Mutating a minibinder against a greasy loop on a YceI-like protein

The chemical problem at this site is how to cover a loop of bulky hydrophobic side chains while also accommodating a neighbouring helical patch where greasy, polar and charged groups are mixed. The target was a lipid/polyisoprenoid-binding YceI-like domain-containing protein from candidate division NC10, and the binder was a 63-residue helical miniprotein. All structures and mutation effects here were inferred by computation, not measured.

Target sequence: MVVFGFAEAGGACELPPLPETAKPRATYRLDETKSVVRFDAKAFMHDFTGKTFKLLGSIRVGDLDRLPDVEACVTIDAASLETGIATRDGIMRDDHLETAKFPTIDFVLKKVEAVSRQSGGWDFTARGNLSLHGVSREIIFPVRAHQAGDIVRLAAEVPLKMTDYRIRIPTFLFFTVEDRVVVRFDVTAKRAQ

Starting binder: NEANFRATVRAIAEVLRELVRNPRGGRGEFDRMRRSLFMLFDEEEIRRFFRQAIFLVRERRRR

A model of the two together, with the target as the first chain:
Amino acid sequence: MVVFGFAEAGGACELPPLPETAKPRATYRLDETKSVVRFDAKAFMHDFTGKTFKLLGSIRVGDLDRLPDVEACVTIDAASLETGIATRDGIMRDDHLETAKFPTIDFVLKKVEAVSRQSGGWDFTARGNLSLHGVSREIIFPVRAHQAGDIVRLAAEVPLKMTDYRIRIPTFLFFTVEDRVVVRFDVTAKRAQ
Amino acid sequence: NEANFRATVRAIAEVLRELVRNPRGGRGEFDRMRRSLFMLFDEEEIRRFFRQAIFLVRERRRR
Repeated sequence: MVVFGFAEAGGACELPPLPETAKPRATYRLDETKSVVRFDAKAFMHDFTGKTFKLLGSIRVGDLDRLPDVEACVTIDAASLETGIATRDGIMRDDHLETAKFPTIDFVLKKVEAVSRQSGGWDFTARGNLSLHGVSREIIFPVRAHQAGDIVRLAAEVPLKMTDYRIRIPTFLFFTVEDRVVVRFDVTAKRAQ
Repeated sequence: NEANFRATVRAIAEVLRELVRNPRGGRGEFDRMRRSLFMLFDEEEIRRFFRQAIFLVRERRRR
């Protein structure tokens, strides 16, 4: 029997089943055809952007008008990140993200705070665990969410330090990629239940 | 800038000289340098750096 390394390596985003006595909850699934995750990196001579559309995720809420009763998780295929230059992408996967060892990037929401109602949506602070490059750390970031019928759109910017996740920073002489990277989520979720 | 360009070209030339002098021993440093350059610079910038560095290596060998 051959073991499928990719299938065994990461946690798939799964939310626990609801008890039969629980109040009805809405479940939304991320739509990878209308969602993107980007990162912006600053190199000495040029900035570059990486992006991926290969993400899975679920959001379950009791009442969209009364956050913070929300559960959520997202899984990203780490090898799917692309910067527009194939050679750089290969080096990034092999030398920096090490995607053969760490095939997924996972976020699990733990808490929603500071909820503010907006026209057509909400602003709030998300607190959760990000697993990246084999390191899990709590992150806290503001989110803007908008609802239109069965669609929820979410946008956020998350500054990260590569060294916090033990990601090796590319250097040559005194040239380097800056440690601070800004991750941007622009994701759409559709009602599934 | 001009000073950074010259410093980069000289550093690449040194790695290339070692590769020419000792092809088996110099390959590791060359590969590490090349991979770092692709993370730091555009392909056109890298091409410019190597063109100048190769010229410098060839000039010294012709003496």

At the start, the binder's first helix lay against the target loop from Phe172 to Phe175. Its second helix reached both that loop and the target's helical patch around Ile91, and the turn after it met target Met45 and His46. Each variant was compared with the working design, meaning the best one up to that point.

Predicted affinity following Asn4Tyr/Thr8Ala, both in the first helix, turned out higher. Asn4 had rested on target Phe174, whereas the tyrosine reached Phe44 and Phe175, and the smaller Ala8 kept threonine's contact with Phe175. An aromatic ring plausibly suited these phenylalanines better than a small amide, though neither mutation was tested alone. This became the working design.

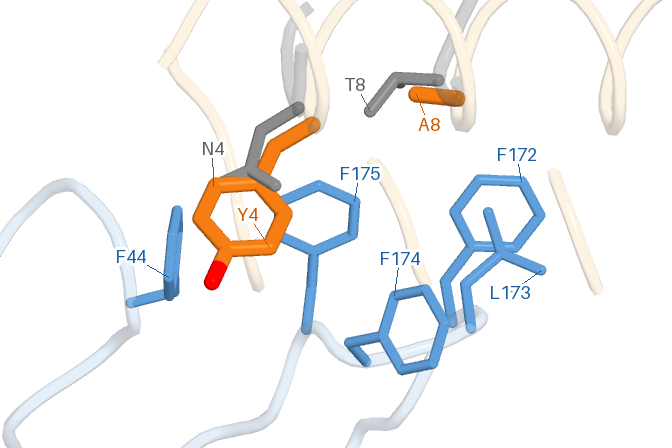
Asn4Tyr/Thr8Ala beside target Phe44, Phe174 and Phe175, with old side chains gray, new ones orange and target residues blue. These views use one predicted model apiece and draw its polar contacts as dashes; the text counts only contacts that most of the models share.

Modelled binding with Ser36Gln/Phe41Tyr worsened sharply. In the second helix, Gln36 kept serine's hydrogen bond to the backbone of target Thr171 and added some packing there. In the following turn, however, Tyr41 lay against target Met45 instead of Phe175, and binder Ala8 lost Phe175 too. Loosening the hold on that ring may have been the cost.

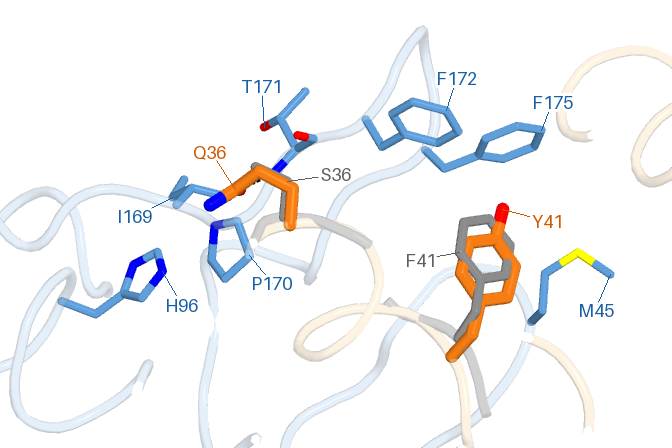
Ser36Gln/Phe41Tyr with target Met45, Thr171 and Phe175.

Introducing Ala8His/Arg35His greatly decreased predicted affinity, and the binder could no longer be placed reliably. Arg35, in the second helix, had lain against target Ile91 and formed salt bridges with Asp94 and Asp95. Histidine is shorter and mostly uncharged, so it probably could not replace those bridges, while a ring at position 8 may have crowded target Phe175.

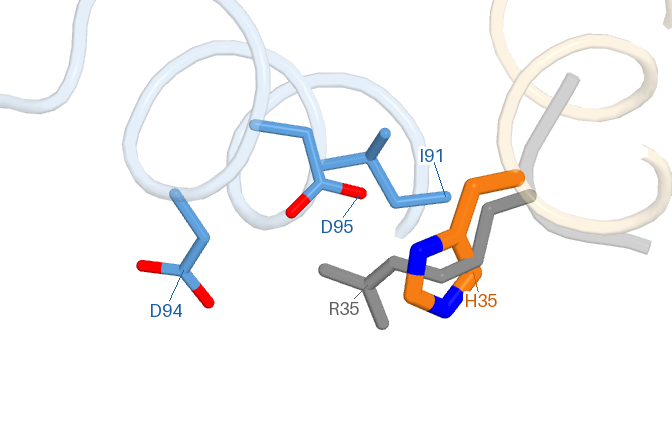
Arg35His near target Ile91, Asp94 and Asp95.

If I had to sum up the prediction for Arg35Glu/Phe41Tyr, it would be much worse. No dependable binding arrangement emerged. Glutamate would have brought a negative charge toward the two target aspartates that arginine had paired with, making repulsion a likely contributor. Tyr41 had already appeared in a weaker variant, though, so it may have shared the blame.

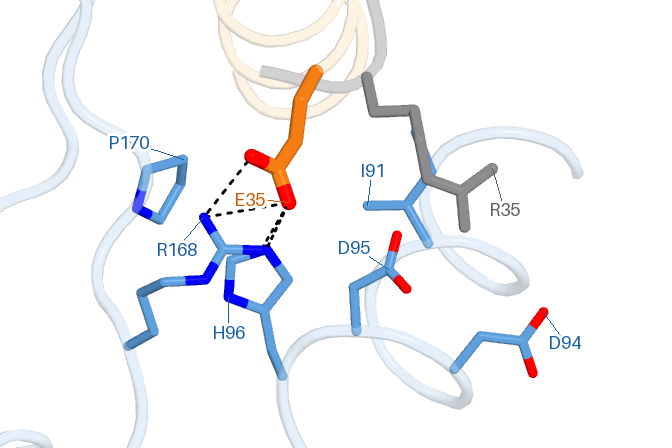
Arg35Glu with target Ile91, Asp94 and Asp95.

For Arg35Val/Ser36Gln, computed binding was far lower, again without a trustworthy placement. Valine might have offered some grease to target Ile91, but it had no charge for the aspartates, and its branched side chain is a poor helix former. Gln36 was also present, so valine's own effect remained uncertain.

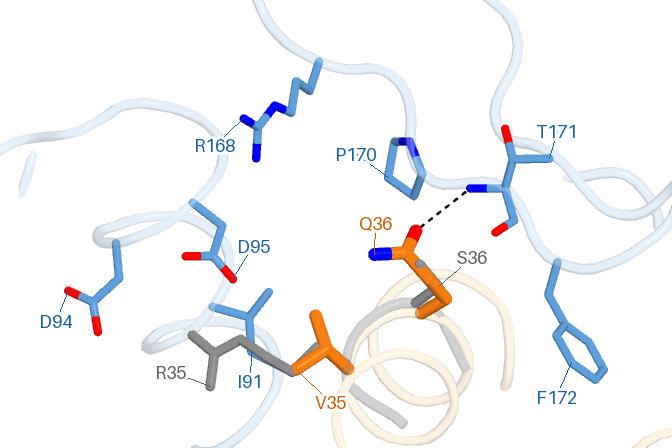
Arg35Val/Ser36Gln near target Ile91, Asp95 and Thr171.

Predicted affinity following Arg35Lys/Ser36Asn turned out essentially unchanged. Lysine kept the Ile91 contact and the Asp95 salt bridge, though not the one to Asp94. Asn36 preserved the hydrogen bond to the Thr171 backbone and added one to target Arg168. A long, positive side chain therefore seemed sufficient at position 35, but with no net gain, the pair was not kept.

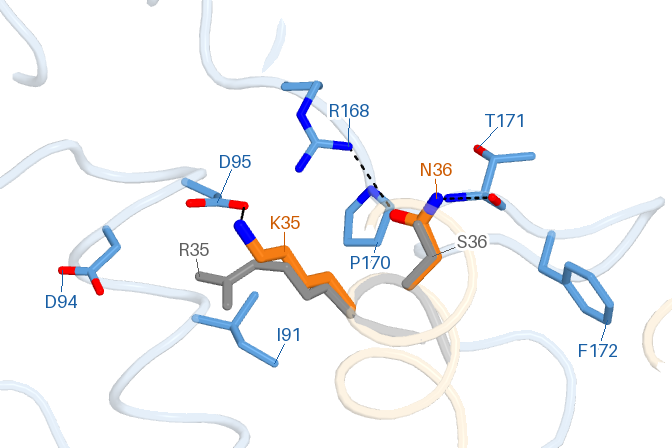
Arg35Lys/Ser36Asn with target Asp94, Asp95, Arg168 and Thr171.

Modelled binding with Asp42Phe/Glu43Arg deteriorated badly, leaving the binder's position uncertain. Asp42, in the turn, had only grazed target His46, and Glu43, at the start of the third helix, had only grazed Ile85 and Thr87. Such light contacts did not explain the loss, although added bulk or a new positive charge near target Arg88 could have mattered.

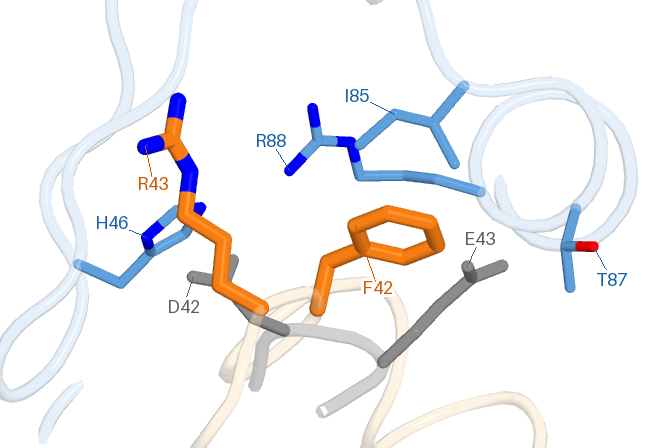
Asp42Phe/Glu43Arg near target His46, Ile85, Thr87 and Arg88.

Introducing Phe38Met/Leu40Asp into the second helix cut predicted affinity severely. Leu40 had nestled among target Pro170, Thr171, Phe172, Phe175 and Thr176. Aspartate gave up all of these and instead hydrogen-bonded to the target backbone from Phe44 to His46. Met38 kept Ile91 but lost Thr87, and binder Tyr4 came off Phe175. The new polar bonds apparently could not repay the lost hydrophobic packing.

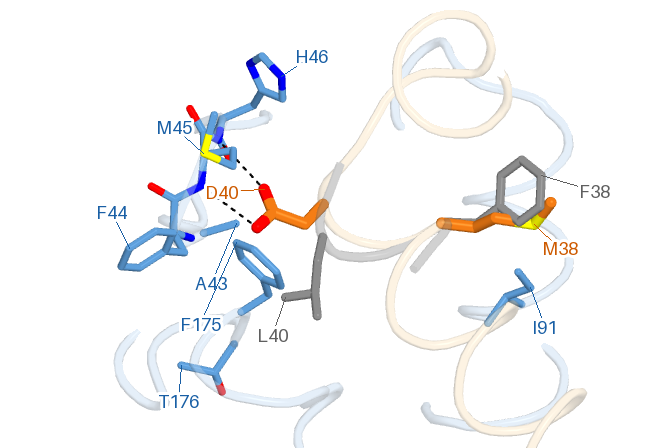
Phe38Met/Leu40Asp with target Phe44, Met45, His46, Ile91 and Phe175.

My one-word summary of the prediction for Phe38His/Asp42Leu would be better. His38 kept both of phenylalanine's partners, target Thr87 and Ile91, and a more polar ring may have suited that half-polar surface. Leu42 packed against target His46, which aspartate had hardly reached. That firmer contact was a plausible source of the gain, but the two effects could not be separated. Both mutations entered the working design.

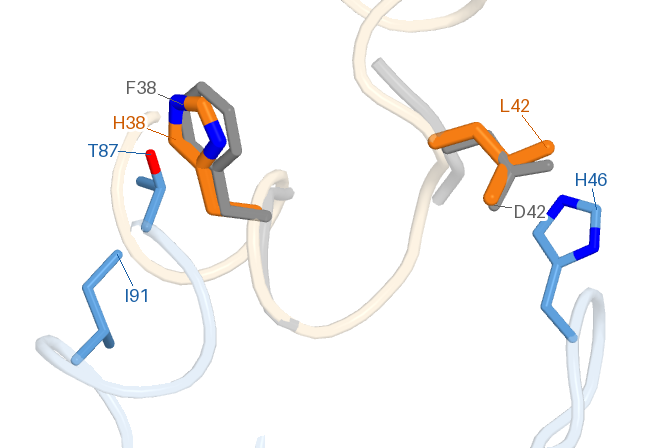
Phe38His/Asp42Leu with target His46, Thr87 and Ile91.

For Leu40Tyr/Leu42Ile, expected binding was much lower. Tyr40 still touched target Phe175 and Thr176 and hydrogen-bonded to the Phe172 backbone, but lost leucine's packing on Pro170 through Phe172. Ile42 merely brushed His46 and Ile85. Binder Ser36 also lost its hydrogen bond and Met39 lost target Met92, suggesting that the new shapes had nudged the second helix out of place.

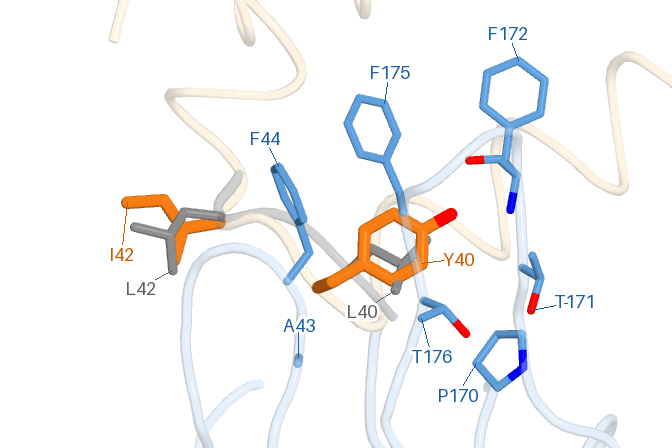
Leu40Tyr/Leu42Ile near target Pro170, Phe172, Phe175 and Thr176.

Predicted affinity following Ile12Lys/Arg35Leu turned out far lower, with no convincing docked arrangement. Ile12, in the first helix, had rested on target Phe172, so lysine put a charge at a greasy contact. Leucine meanwhile removed the charge that had paired with target Asp95. Either mismatch could have been enough.

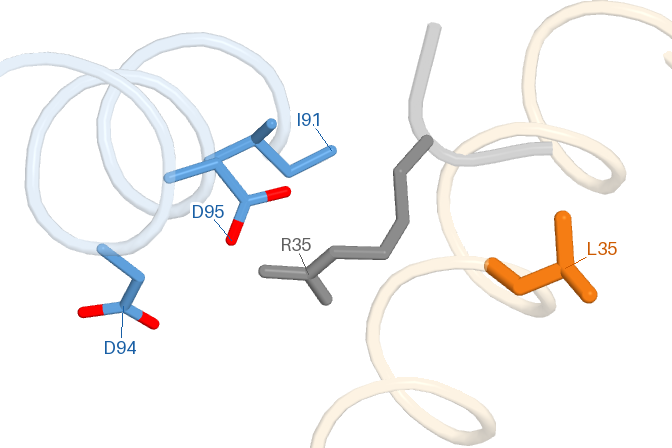
Arg35Leu, overlaid on the earlier design's pose, with target Ile91, Asp94 and Asp95.

Modelled binding with Phe41Met/Glu43Asp fell steeply, and the complex became too uncertain to interpret. Phe41 had bridged target Met45 and Phe175, while Glu43 had only skimmed Ile85 and Thr87. I would suspect the loss of the flat, rigid ring first, although the shorter acid could also have disturbed the start of the third helix.

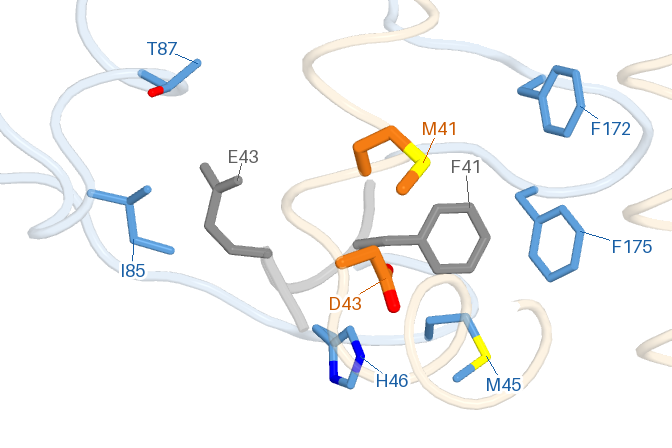
Phe41Met/Glu43Asp, overlaid on the earlier design's pose, with target Met45, Ile85, Thr87 and Phe175.

Introducing Ala11Gly/Ile12Val into the first helix increased predicted affinity. Ala11 had packed against target Phe172 and Leu173, which glycine scarcely touched, while Val12 retained the Phe172 contact. The contacts alone did not explain the improvement, especially as glycine usually destabilizes helices. Perhaps trimming both side chains gave the bulky target loop more room. The pair was carried forward.

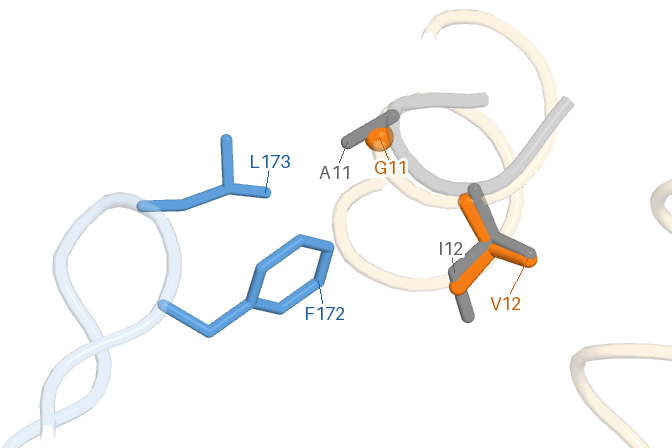
Ala11Gly/Ile12Val beside target Phe172 and Leu173.

In short, the prediction for Arg35Tyr/Leu40Arg was much worse, and no credible placement was found. Tyrosine could not reproduce Arg35's salt bridge to target Asp95, and arginine brought a charge to where Leu40 had fitted against Phe172 and Phe175. The positive charge had effectively moved from an acidic neighbourhood to an oily one, probably hurting both.

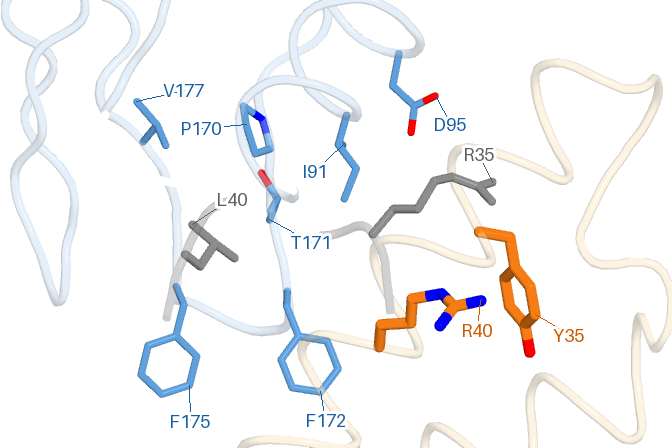
Arg35Tyr/Leu40Arg, overlaid on the earlier design's pose, with target Ile91, Asp95, Phe172 and Phe175.

For Glu43Pro/Phe49Ile, both in the third helix, computed binding was steady. Proline, which is often comfortable at the start of a helix, packed against target Ile85 where glutamate had made only glancing contact. Position 49 had no consistent target contact with either residue. The extra packing brought no clear benefit, and the working design stayed as it was.

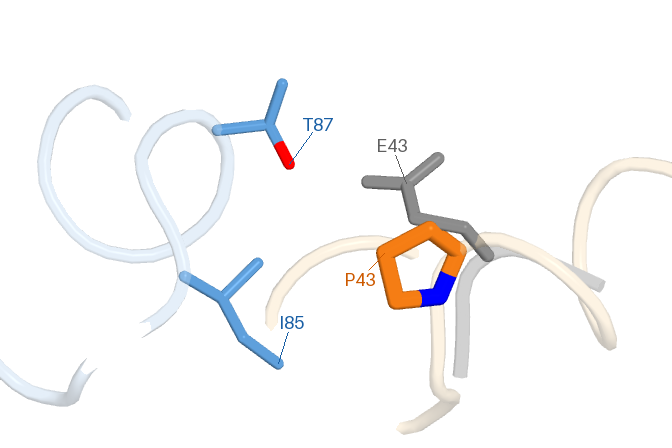
Glu43Pro with target Ile85 and Thr87.

Predicted affinity following Glu29Arg/Glu43Pro turned out about the same. Pro43 again met target Ile85, and binder His38 gained a hydrogen bond to Thr87. Position 29, in the second helix, engaged the target with neither charge, which may be why the reversal was tolerated. Neither mutation was retained.

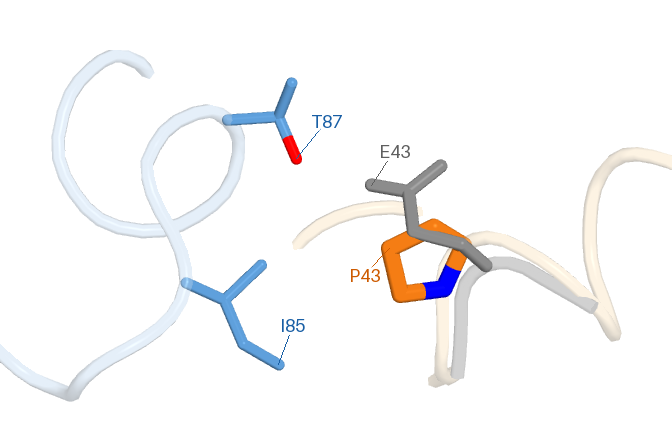
Glu43Pro beside target Ile85 and Thr87.

Modelled binding with Asn22Asp/Ser36Ala held. Position 22, in a binder loop, made no lasting target contact before or after. Alanine gave up serine's hydrogen bond to the Thr171 backbone and only lightly touched Thr171 and Phe172. That bond therefore appeared dispensable, but the pair offered no advantage and was set aside.

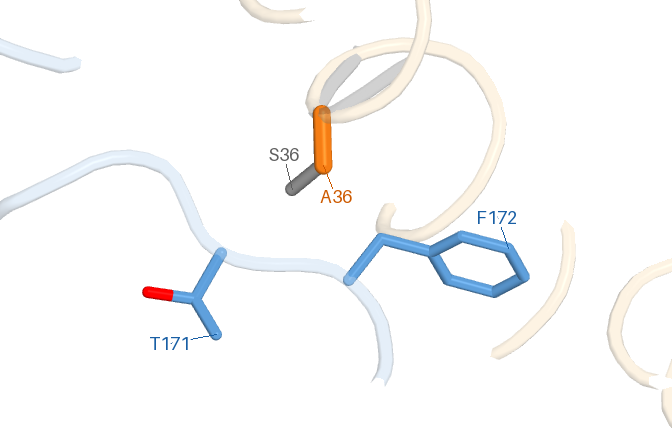
Ser36Ala with target Thr171 and Phe172.

The best design overall carried Asn4Tyr/Thr8Ala/Ala11Gly/Ile12Val/Phe38His/Asp42Leu. It was predicted to bind far better than the starting binder, with a confidently modelled interface.

Final binder: NEAYFRAAVRGVAEVLRELVRNPRGGRGEFDRMRRSLHMLFLEEEIRRFFRQAIFLVRERRRR

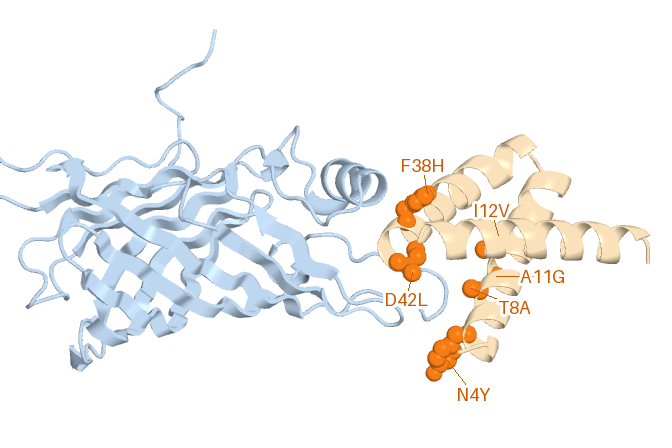
The whole final complex, with the target pale blue, the binder pale orange and side chains that differ from the start shown as orange spheres.

Taken together, the predictions favored a closely fitted hydrophobic surface around target Phe172 and Phe175. On the binder's first helix, that meant an aromatic at position 4, reaching target Phe44, Met45, Phe174 and Phe175, with small residues at 8, 11 and 12. Further along, it meant Leu40 against the target loop and Phe41 between Met45 and Phe175. Binder Met33 and Leu37 also covered Phe172, and Met39 linked the helical patch to Pro170, but these three were never varied.

Beside that core, the predictions favored arginine or lysine at binder position 35 for target Ile91 and Asp95, histidine at 38 against Thr87 and Ile91, and leucine at 42 against His46. Position 36 accepted serine, asparagine or alanine, and 43 accepted proline. Because mutations always came in pairs, the warnings are inferences: avoid removing the positive charge at 35, putting charges at 12 or 40, enlarging 8 or 40, using glutamine at 36, or replacing Phe41. Phenylalanine and isoleucine at 42 also appeared only in poor variants, so shape seemed to matter there as well as greasiness.